# Minibinder mutants against a bacterial response regulator

The target was a bacterial response regulator, possibly just one domain of it. Its site combined a largely hydrophobic helix-and-strand surface with an exposed strand edge, which the 77-residue binder met with its first helix and first strand. All structures and binding effects here were computed, not measured.

Target sequence: RMMDDSFNYSDQPLVLVVDDVPDNLELMSELLLDSYRVKVASTGINALRIAASDTPPDLILLDVMMPGMDGYEVCRALKQNPRTENIPVIFLT

Starting binder: RRRRRRRKRRILRIVKKIIKKIFRWRRRNKENGDDLTVLVFITPQPGGVVTVTIATPNSVEVFEFELEEEEEEEEEE

Here is the predicted structure of the unmutated complex.
Amino acid sequence: RMMDDSFNYSDQPLVLVVDDVPDNLELMSELLLDSYRVKVASTGINALRIAASDTPPDLILLDVMMPGMDGYEVCRALKQNPRTENIPVIFLT
Amino acid sequence: RRRRRRRKRRILRIVKKIIKKIFRWRRRNKENGDDLTVLVFITPQPGGVVTVTIATPNSVEVFEFELEEEEEEEEEE
């Protein structure tokens, strides 16, 4: 029953990292986990789902160059949805 | 390839600093209730420079950062 319950429940901000390259997701998570809670998404569609979830991120790191839905399209969708429009977005170009 | 990974780590350290500034900035502006739309562009440039562009509804600010060489890669003994 070792789920996420075994690590911190703190009020640390939640950062969503969006990148289609697994090595990039791993590297960004590695650098952020000492300060923030981290979720990852490997597609724009999943990024939008997580952003609109019951546990929305406080900030999104968003890769631009992704197949399918690129980062600009993800950002446009985020800003068109009142539930997610206020989440700050950092583009990694 | 190893060189690109080290450079990416340095860029991400800058990103981490920017994240901290954004959270601090939002905390101050949350009391006003208006300043909720922030976009940041982190663009690596030739010559070891990273450009950070911060866009709000009212302004666009541009900052430049130099990627630092690691100061202690000499510990290879």

Every mutation was made in the binder, on the working design (the best so far).

## p.Leu12Met, p.Thr37Asp, p.Ile42Val

Helical Leu12 lay against target Leu27, Met28 and Leu31, loop residue Thr37 grazed target Glu85, and strand residue Ile42 touched target Ile90 and Leu92. The predicted interaction benefited, and this mutant became the working design. Met12 traded Leu27 for Leu32, Asp37 formed a salt bridge with target Lys79, and Val42 lost Ile90 but kept its backbone bonds. The new charge pair may have helped.

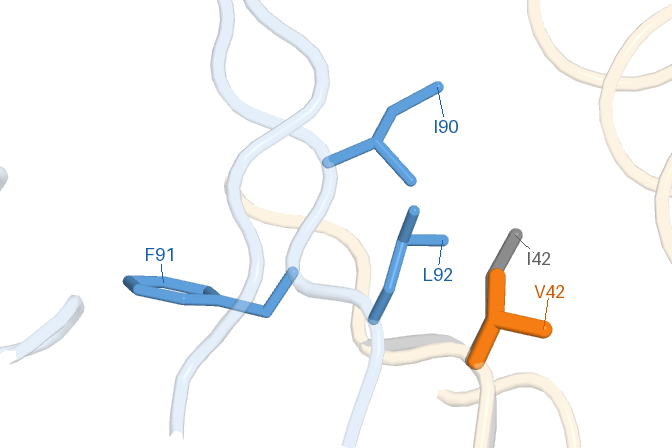
p.Ile42Val near target Ile90, Phe91 and Leu92, with the old side chain gray, the new one orange and target residues blue. The close-ups each come from a single predicted structure, whose polar contacts are dashed; a bond that most other predictions lack is treated as absent in the text.

## p.Lys8His, p.Arg9Phe, p.Leu39Tyr

In the helix, Lys8 touched target Asn24, Leu27 and Met28, and Arg9 paired with target Glu30; strand residue Leu39 made only glancing contacts. This mutant was expected to bind less avidly than the working design. Tyr39 gained target Cys75, Lys79 and Phe91, but His8 kept only Leu27 and Phe9 gave up the salt bridge, possibly the greater cost.

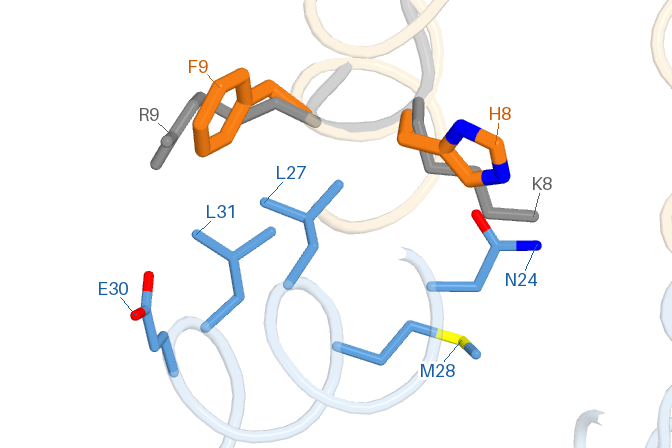
p.Lys8His and p.Arg9Phe near target Asn24, Leu27, Met28, Glu30 and Leu31.

## p.Ile22Trp, p.Arg26Asn, p.Pro44Gln

Helical Ile22 touched target Leu59, Pro88 and Ile90, Arg26 hydrogen-bonded to the target backbone at Asp58 and Asn86, and Pro44 brushed target Thr93. Together, the mutations were a large predicted setback. Trp22 lost Ile90, Asn26 lost steady contact, and Gln44 stayed peripheral. Asparagine was probably too short to replace arginine, and tryptophan perhaps too bulky.

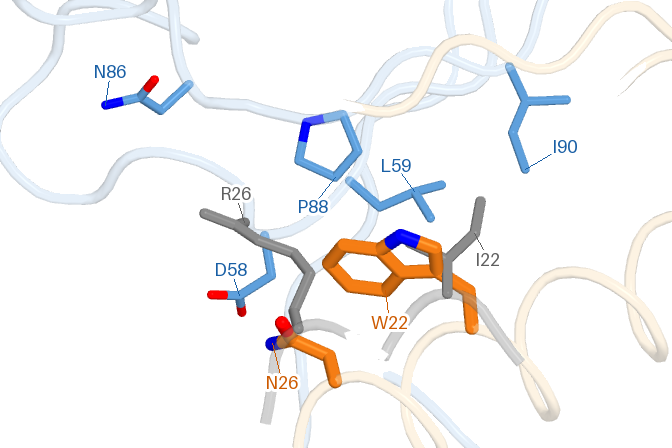
p.Ile22Trp and p.Arg26Asn near target Asp58, Leu59, Asn86, Pro88 and Ile90.

## p.Val49Arg, p.Ser59Gly

Val49 and Ser59, in the binder's second and third strands, had no steady target contact. The modelled interaction was essentially unaffected, so neither mutation was kept. Both replacements also stayed off the interface, which likely explained the tolerance.

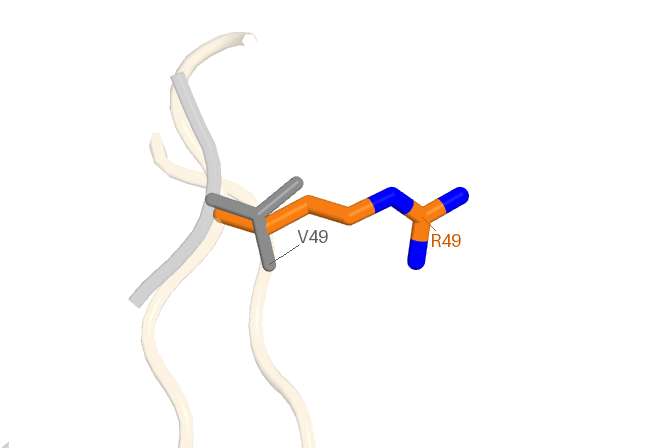
p.Val49Arg, with no target residue close enough to draw.

## p.Lys8Arg, p.Asp35Gln, p.Val40Ile

Lys8 spanned target Asn24, Leu27 and Met28, loop residue Asp35 hydrogen-bonded to target Asn86, and Val40 paired with the target strand beside Ile90. Predicted binding was about as avid as that of the working design, which stayed. Arg8 kept only Leu27 and Gln35 lost the hydrogen bond, suggesting those lost contacts were dispensable. Ile40, β-branched like valine, preserved the pairing.

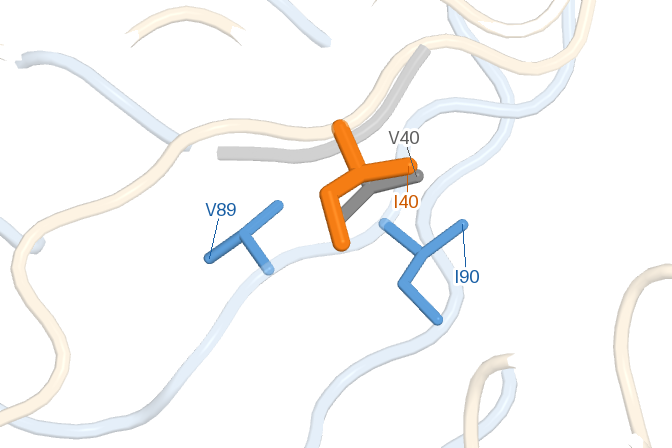
p.Val40Ile near target Val89 and Ile90.

## p.Lys16Arg, p.Ile18Phe, p.Arg26Met

Along the helix, Lys16 bonded to target Asp34 and the Leu31 backbone, Ile18 touched target Ile90, and Arg26 bonded to the target backbone. The combination was a computed setback. Arg16 lost the salt bridge, Phe18 made no steady contact, and Met26 still touched target Pro88 but could not donate side-chain hydrogen bonds. The lost polar contacts were plausible causes.

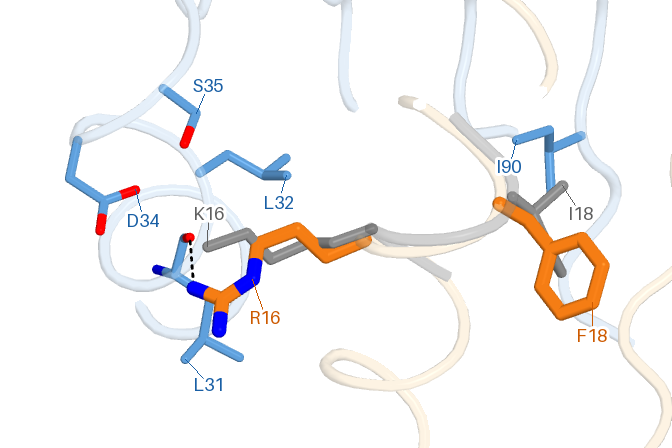
p.Lys16Arg and p.Ile18Phe near target Leu31, Leu32, Asp34 and Ile90.

## p.Arg5Leu, p.Asp35Tyr, p.Val40Met

Helical Arg5 rested on target Leu27, Asp35 bonded to target Asn86, and Val40 made backbone bonds with target Val89 and Phe91. The predicted interaction suffered. Leu5 shifted to target Asp23, Tyr35 disengaged, and Met40 lost the Val89 bond. Binder Asp37 also lost its salt bridge, so the loop and adjoining strand may have loosened.

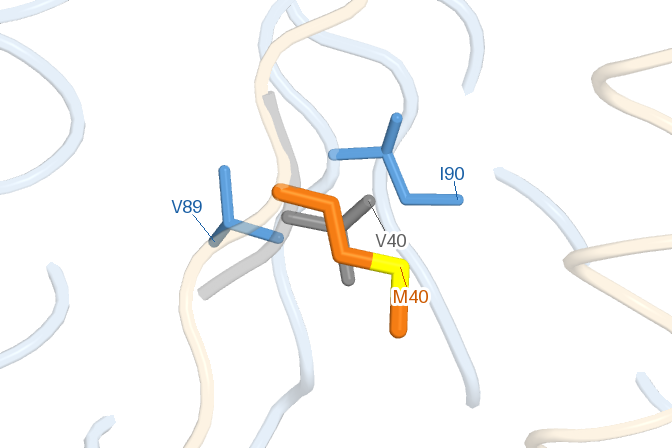
p.Val40Met near target Val89 and Ile90.

## p.Lys8Arg, p.Phe41Gln, p.Pro44Arg

Lys8 lay along the target helix, strand residue Phe41 met target Phe91, and Pro44 skimmed target Thr93. This mutant was expected to bind less avidly than the working design. Arg8 again kept only Leu27, Gln41 touched Phe91 and Thr93, and Arg44 stayed marginal. Since Arg8 had appeared in a neutral mutant, the lost aromatic pairing was a likelier cause.

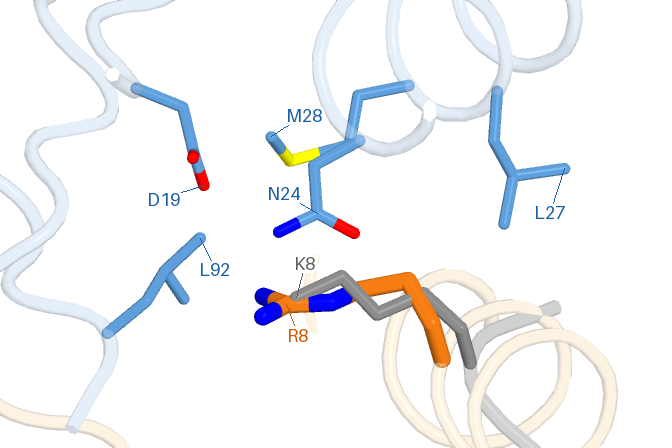
p.Lys8Arg near target Asn24, Leu27 and Met28.

## p.Lys8Tyr, p.Lys16Glu, p.Ile18Leu

Lys8 touched target Asn24, Leu27 and Met28, Lys16 engaged target Leu31 and Asp34, and Ile18 met target Ile90. These mutations were a setback for modelled binding. Tyr8 lost Met28, Leu18 only grazed Ile90, and Glu16 exchanged its partners for target Ser35. Placing a negative charge near Asp34 was probably unfavorable.

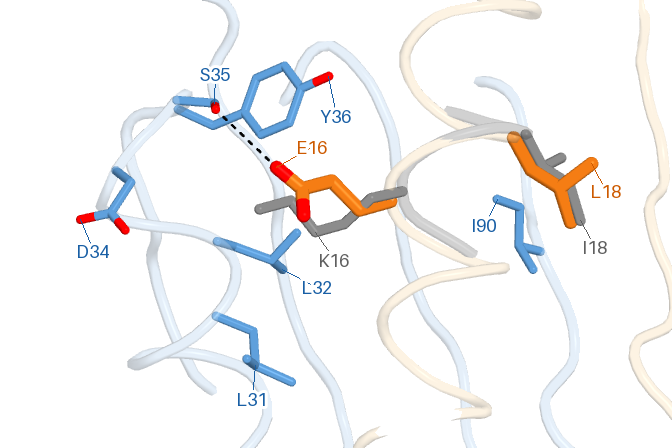
p.Lys16Glu and p.Ile18Leu near target Leu31, Asp34, Ser35 and Ile90.

## p.Lys21Glu, p.Leu36Pro

Neither helical Lys21 nor loop residue Leu36 touched the target steadily. The computed interaction benefited, and this mutant became the working design. The contacts did not explain why: both new residues stayed off the target, and although binder Leu39 regained target Val89, binder Ile18, Arg26 and Asp35 lost interactions. Proline may have stiffened the loop leading into the strand.

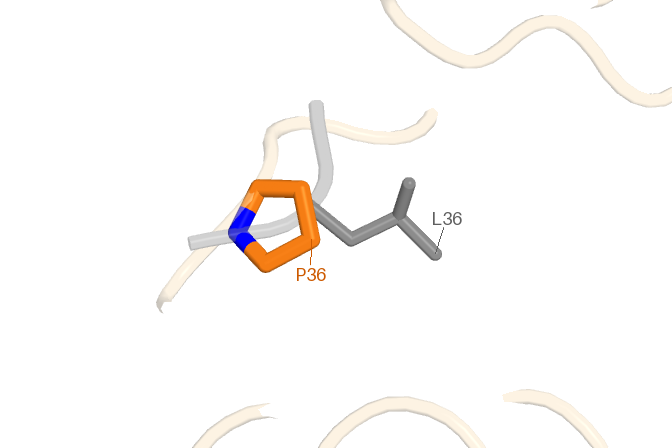
p.Leu36Pro, with no target residue close enough to draw.

## p.Phe23Trp, p.Lys30Glu

In the helix, Phe23 nestled among target Pro13, Tyr36, Asp58 and Leu59, while Lys30 had no steady partner. Predicted binding was less avid than that of the working design. Trp23 kept only Pro13 and Leu59, and Glu30 remained unengaged, suggesting that the larger ring fitted this pocket poorly.

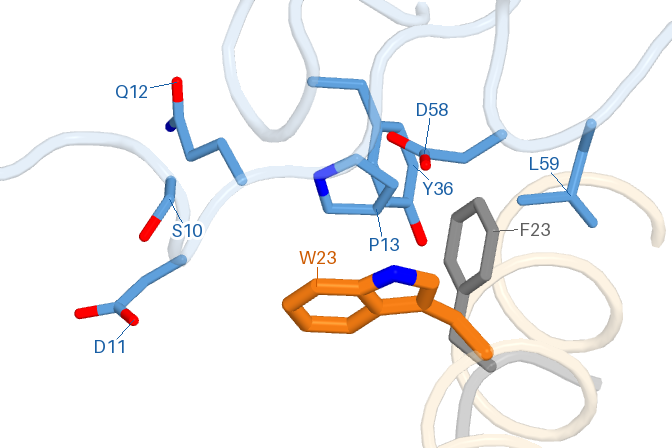
p.Phe23Trp near target Pro13, Tyr36, Asp58 and Leu59.

## p.Lys8Arg, p.Asp35His, p.Thr43Asn

Lys8 now touched target Asn24 and Leu27, Asp35 leaned on target Asn86, and strand residue Thr43 hydrogen-bonded to target Thr93. The set was a predicted setback. Arg8 lost Asn24, His35 drew back from Asn86, Asn43 kept its bond, and binder Val38 lost target Pro88. These small shifts revealed no clear cause.

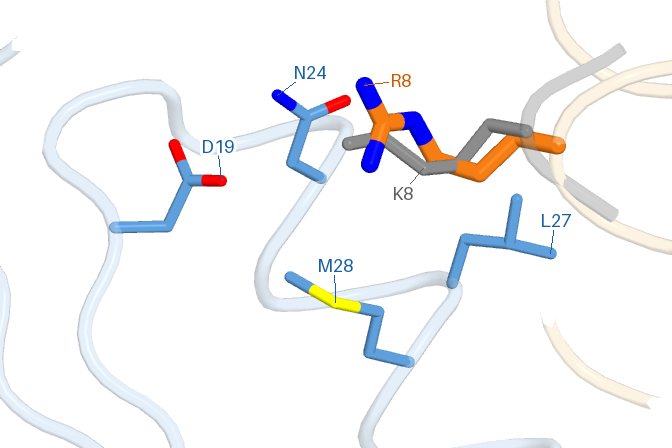
p.Lys8Arg near target Asn24, Leu27 and Met28.

## p.Met12Lys, p.Phe41Asp

Met12 sat among target Met28, Leu31 and Leu32, and Phe41 lay against target Phe91. The modelled interaction suffered severely. The binder could not be placed reliably, so new contacts were unknown. Charges facing two hydrophobic patches probably disrupted both the helix and strand interfaces.

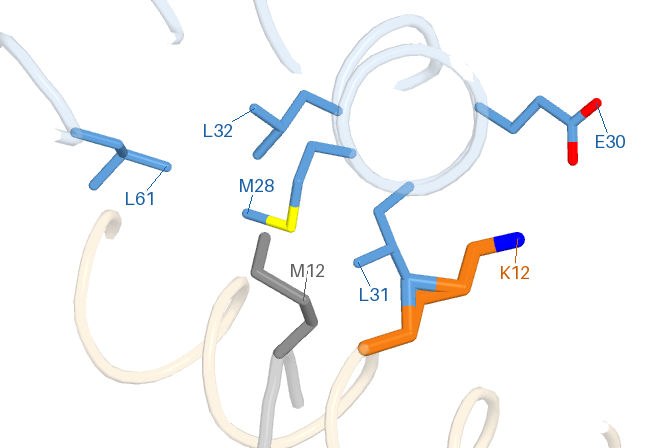
p.Met12Lys near target Met28, Leu31 and Leu32.

## p.Ile22Val, p.Leu39Ile, p.Glu77Gln

Ile22 touched target Leu59, Pro88 and Ile90, Leu39 touched target Val89, and terminal Glu77 had no steady partner. This mutant was expected to bind more avidly than the working design, and replaced it. Val22 lost Ile90, Gln77 stayed unengaged, and Ile39 switched to target Lys79 and Phe91. Isoleucine's preference for strands may have helped, though it was not tested alone.

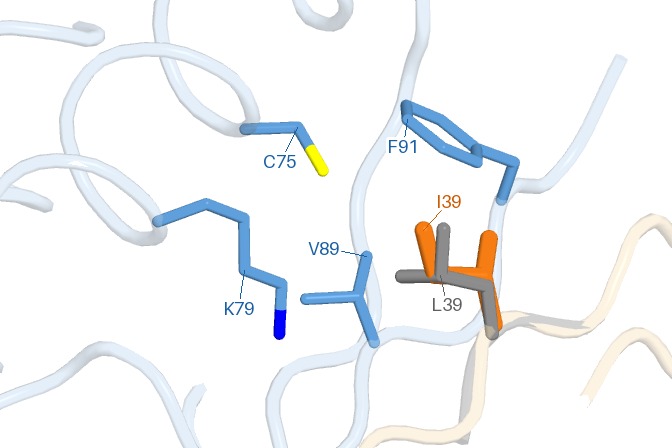
p.Leu39Ile near target Cys75, Lys79, Val89 and Phe91.

## p.Val15Tyr, p.Lys16Asn, p.Val40Ala

Helical Val15 touched target Leu61, Lys16 engaged target Leu31, Leu32 and Asp34, and Val40 lay against target Ile90. The mutations were a large computed setback. Tyr15 moved to target Leu92, Asn16 bonded to target Tyr36 instead, and Ala40 kept valine's contacts. Crowding at position 15 and the lost salt bridge may both have contributed.

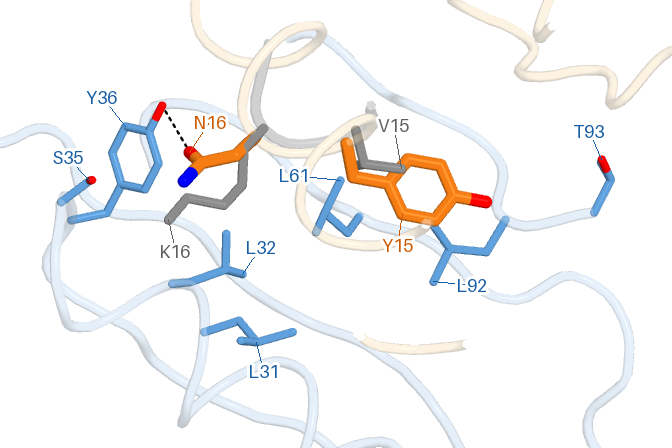
p.Lys16Asn and p.Val15Tyr near target Leu31, Leu32, Tyr36, Leu61 and Leu92.

## p.Lys8Tyr, p.Lys16Tyr, p.Ile39Phe

Lys8 and Lys16 lay along the target helix, the latter paired with target Asp34, while Ile39 touched target Lys79 and Phe91. The predicted interaction suffered. Tyr8 bonded to target Asp19, Tyr16 moved to target Ser35 and Tyr36, and Phe39 traded Phe91 for Cys75. These gains apparently failed to offset losing the Asp34 salt bridge and binder Val38's backbone bond to target Val89.

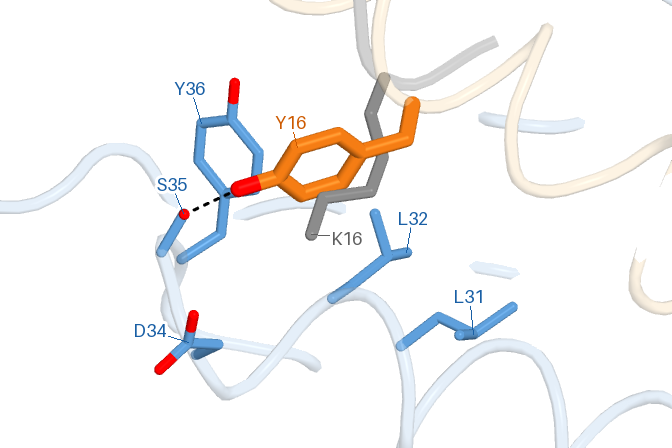
p.Lys16Tyr near target Leu31, Asp34, Ser35 and Tyr36.

## The final design and the target's preferences

The best design carried p.Leu12Met, p.Lys21Glu, p.Ile22Val, p.Leu36Pro, p.Thr37Asp, p.Leu39Ile, p.Ile42Val and p.Glu77Gln. It was predicted to bind far better than the starting binder, with a confidently modelled interface.

Final binder: RRRRRRRKRRIMRIVKKIIKEVFRWRRRNKENGDDPDVIVFVTPQPGGVVTVTIATPNSVEVFEFELEEEEEEEEEQ

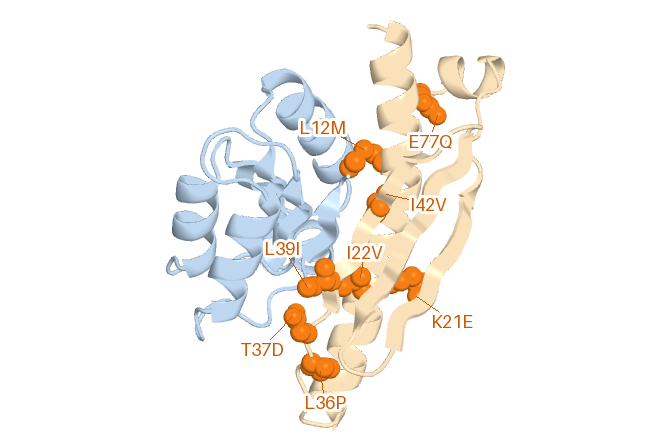
The final complex, with the target pale blue, the binder pale orange and side chains that differ from the start as orange spheres.

Because mutations came in groups, individual preferences remained inferences. On the binder helix, the predictions favored a hydrophobic stripe: Met12 against target Met28, Leu31 and Leu32, compact aliphatic residues at 15, 19 and 22 over target Leu59 and Leu61, and Phe23 beside target Tyr36. Long, basic side chains flanked it, with Arg9 reaching target Glu30, Lys16 target Asp34, and Arg26 the target Asn86 backbone. Every mutant replacing Lys16 fared worse, even with arginine.

On the binder strand, the predictions favored β-branched residues at 38, 39, 40 and 42 along the target edge from Val89 to Thr93, with Phe41 against target Phe91. In the preceding loop, Asp37 complemented target Lys79. The changes to avoid appeared to be charges at 12 or 41, larger rings at 15, 22, 23 or 39, and loss of the basic residues at 9, 16 or 26.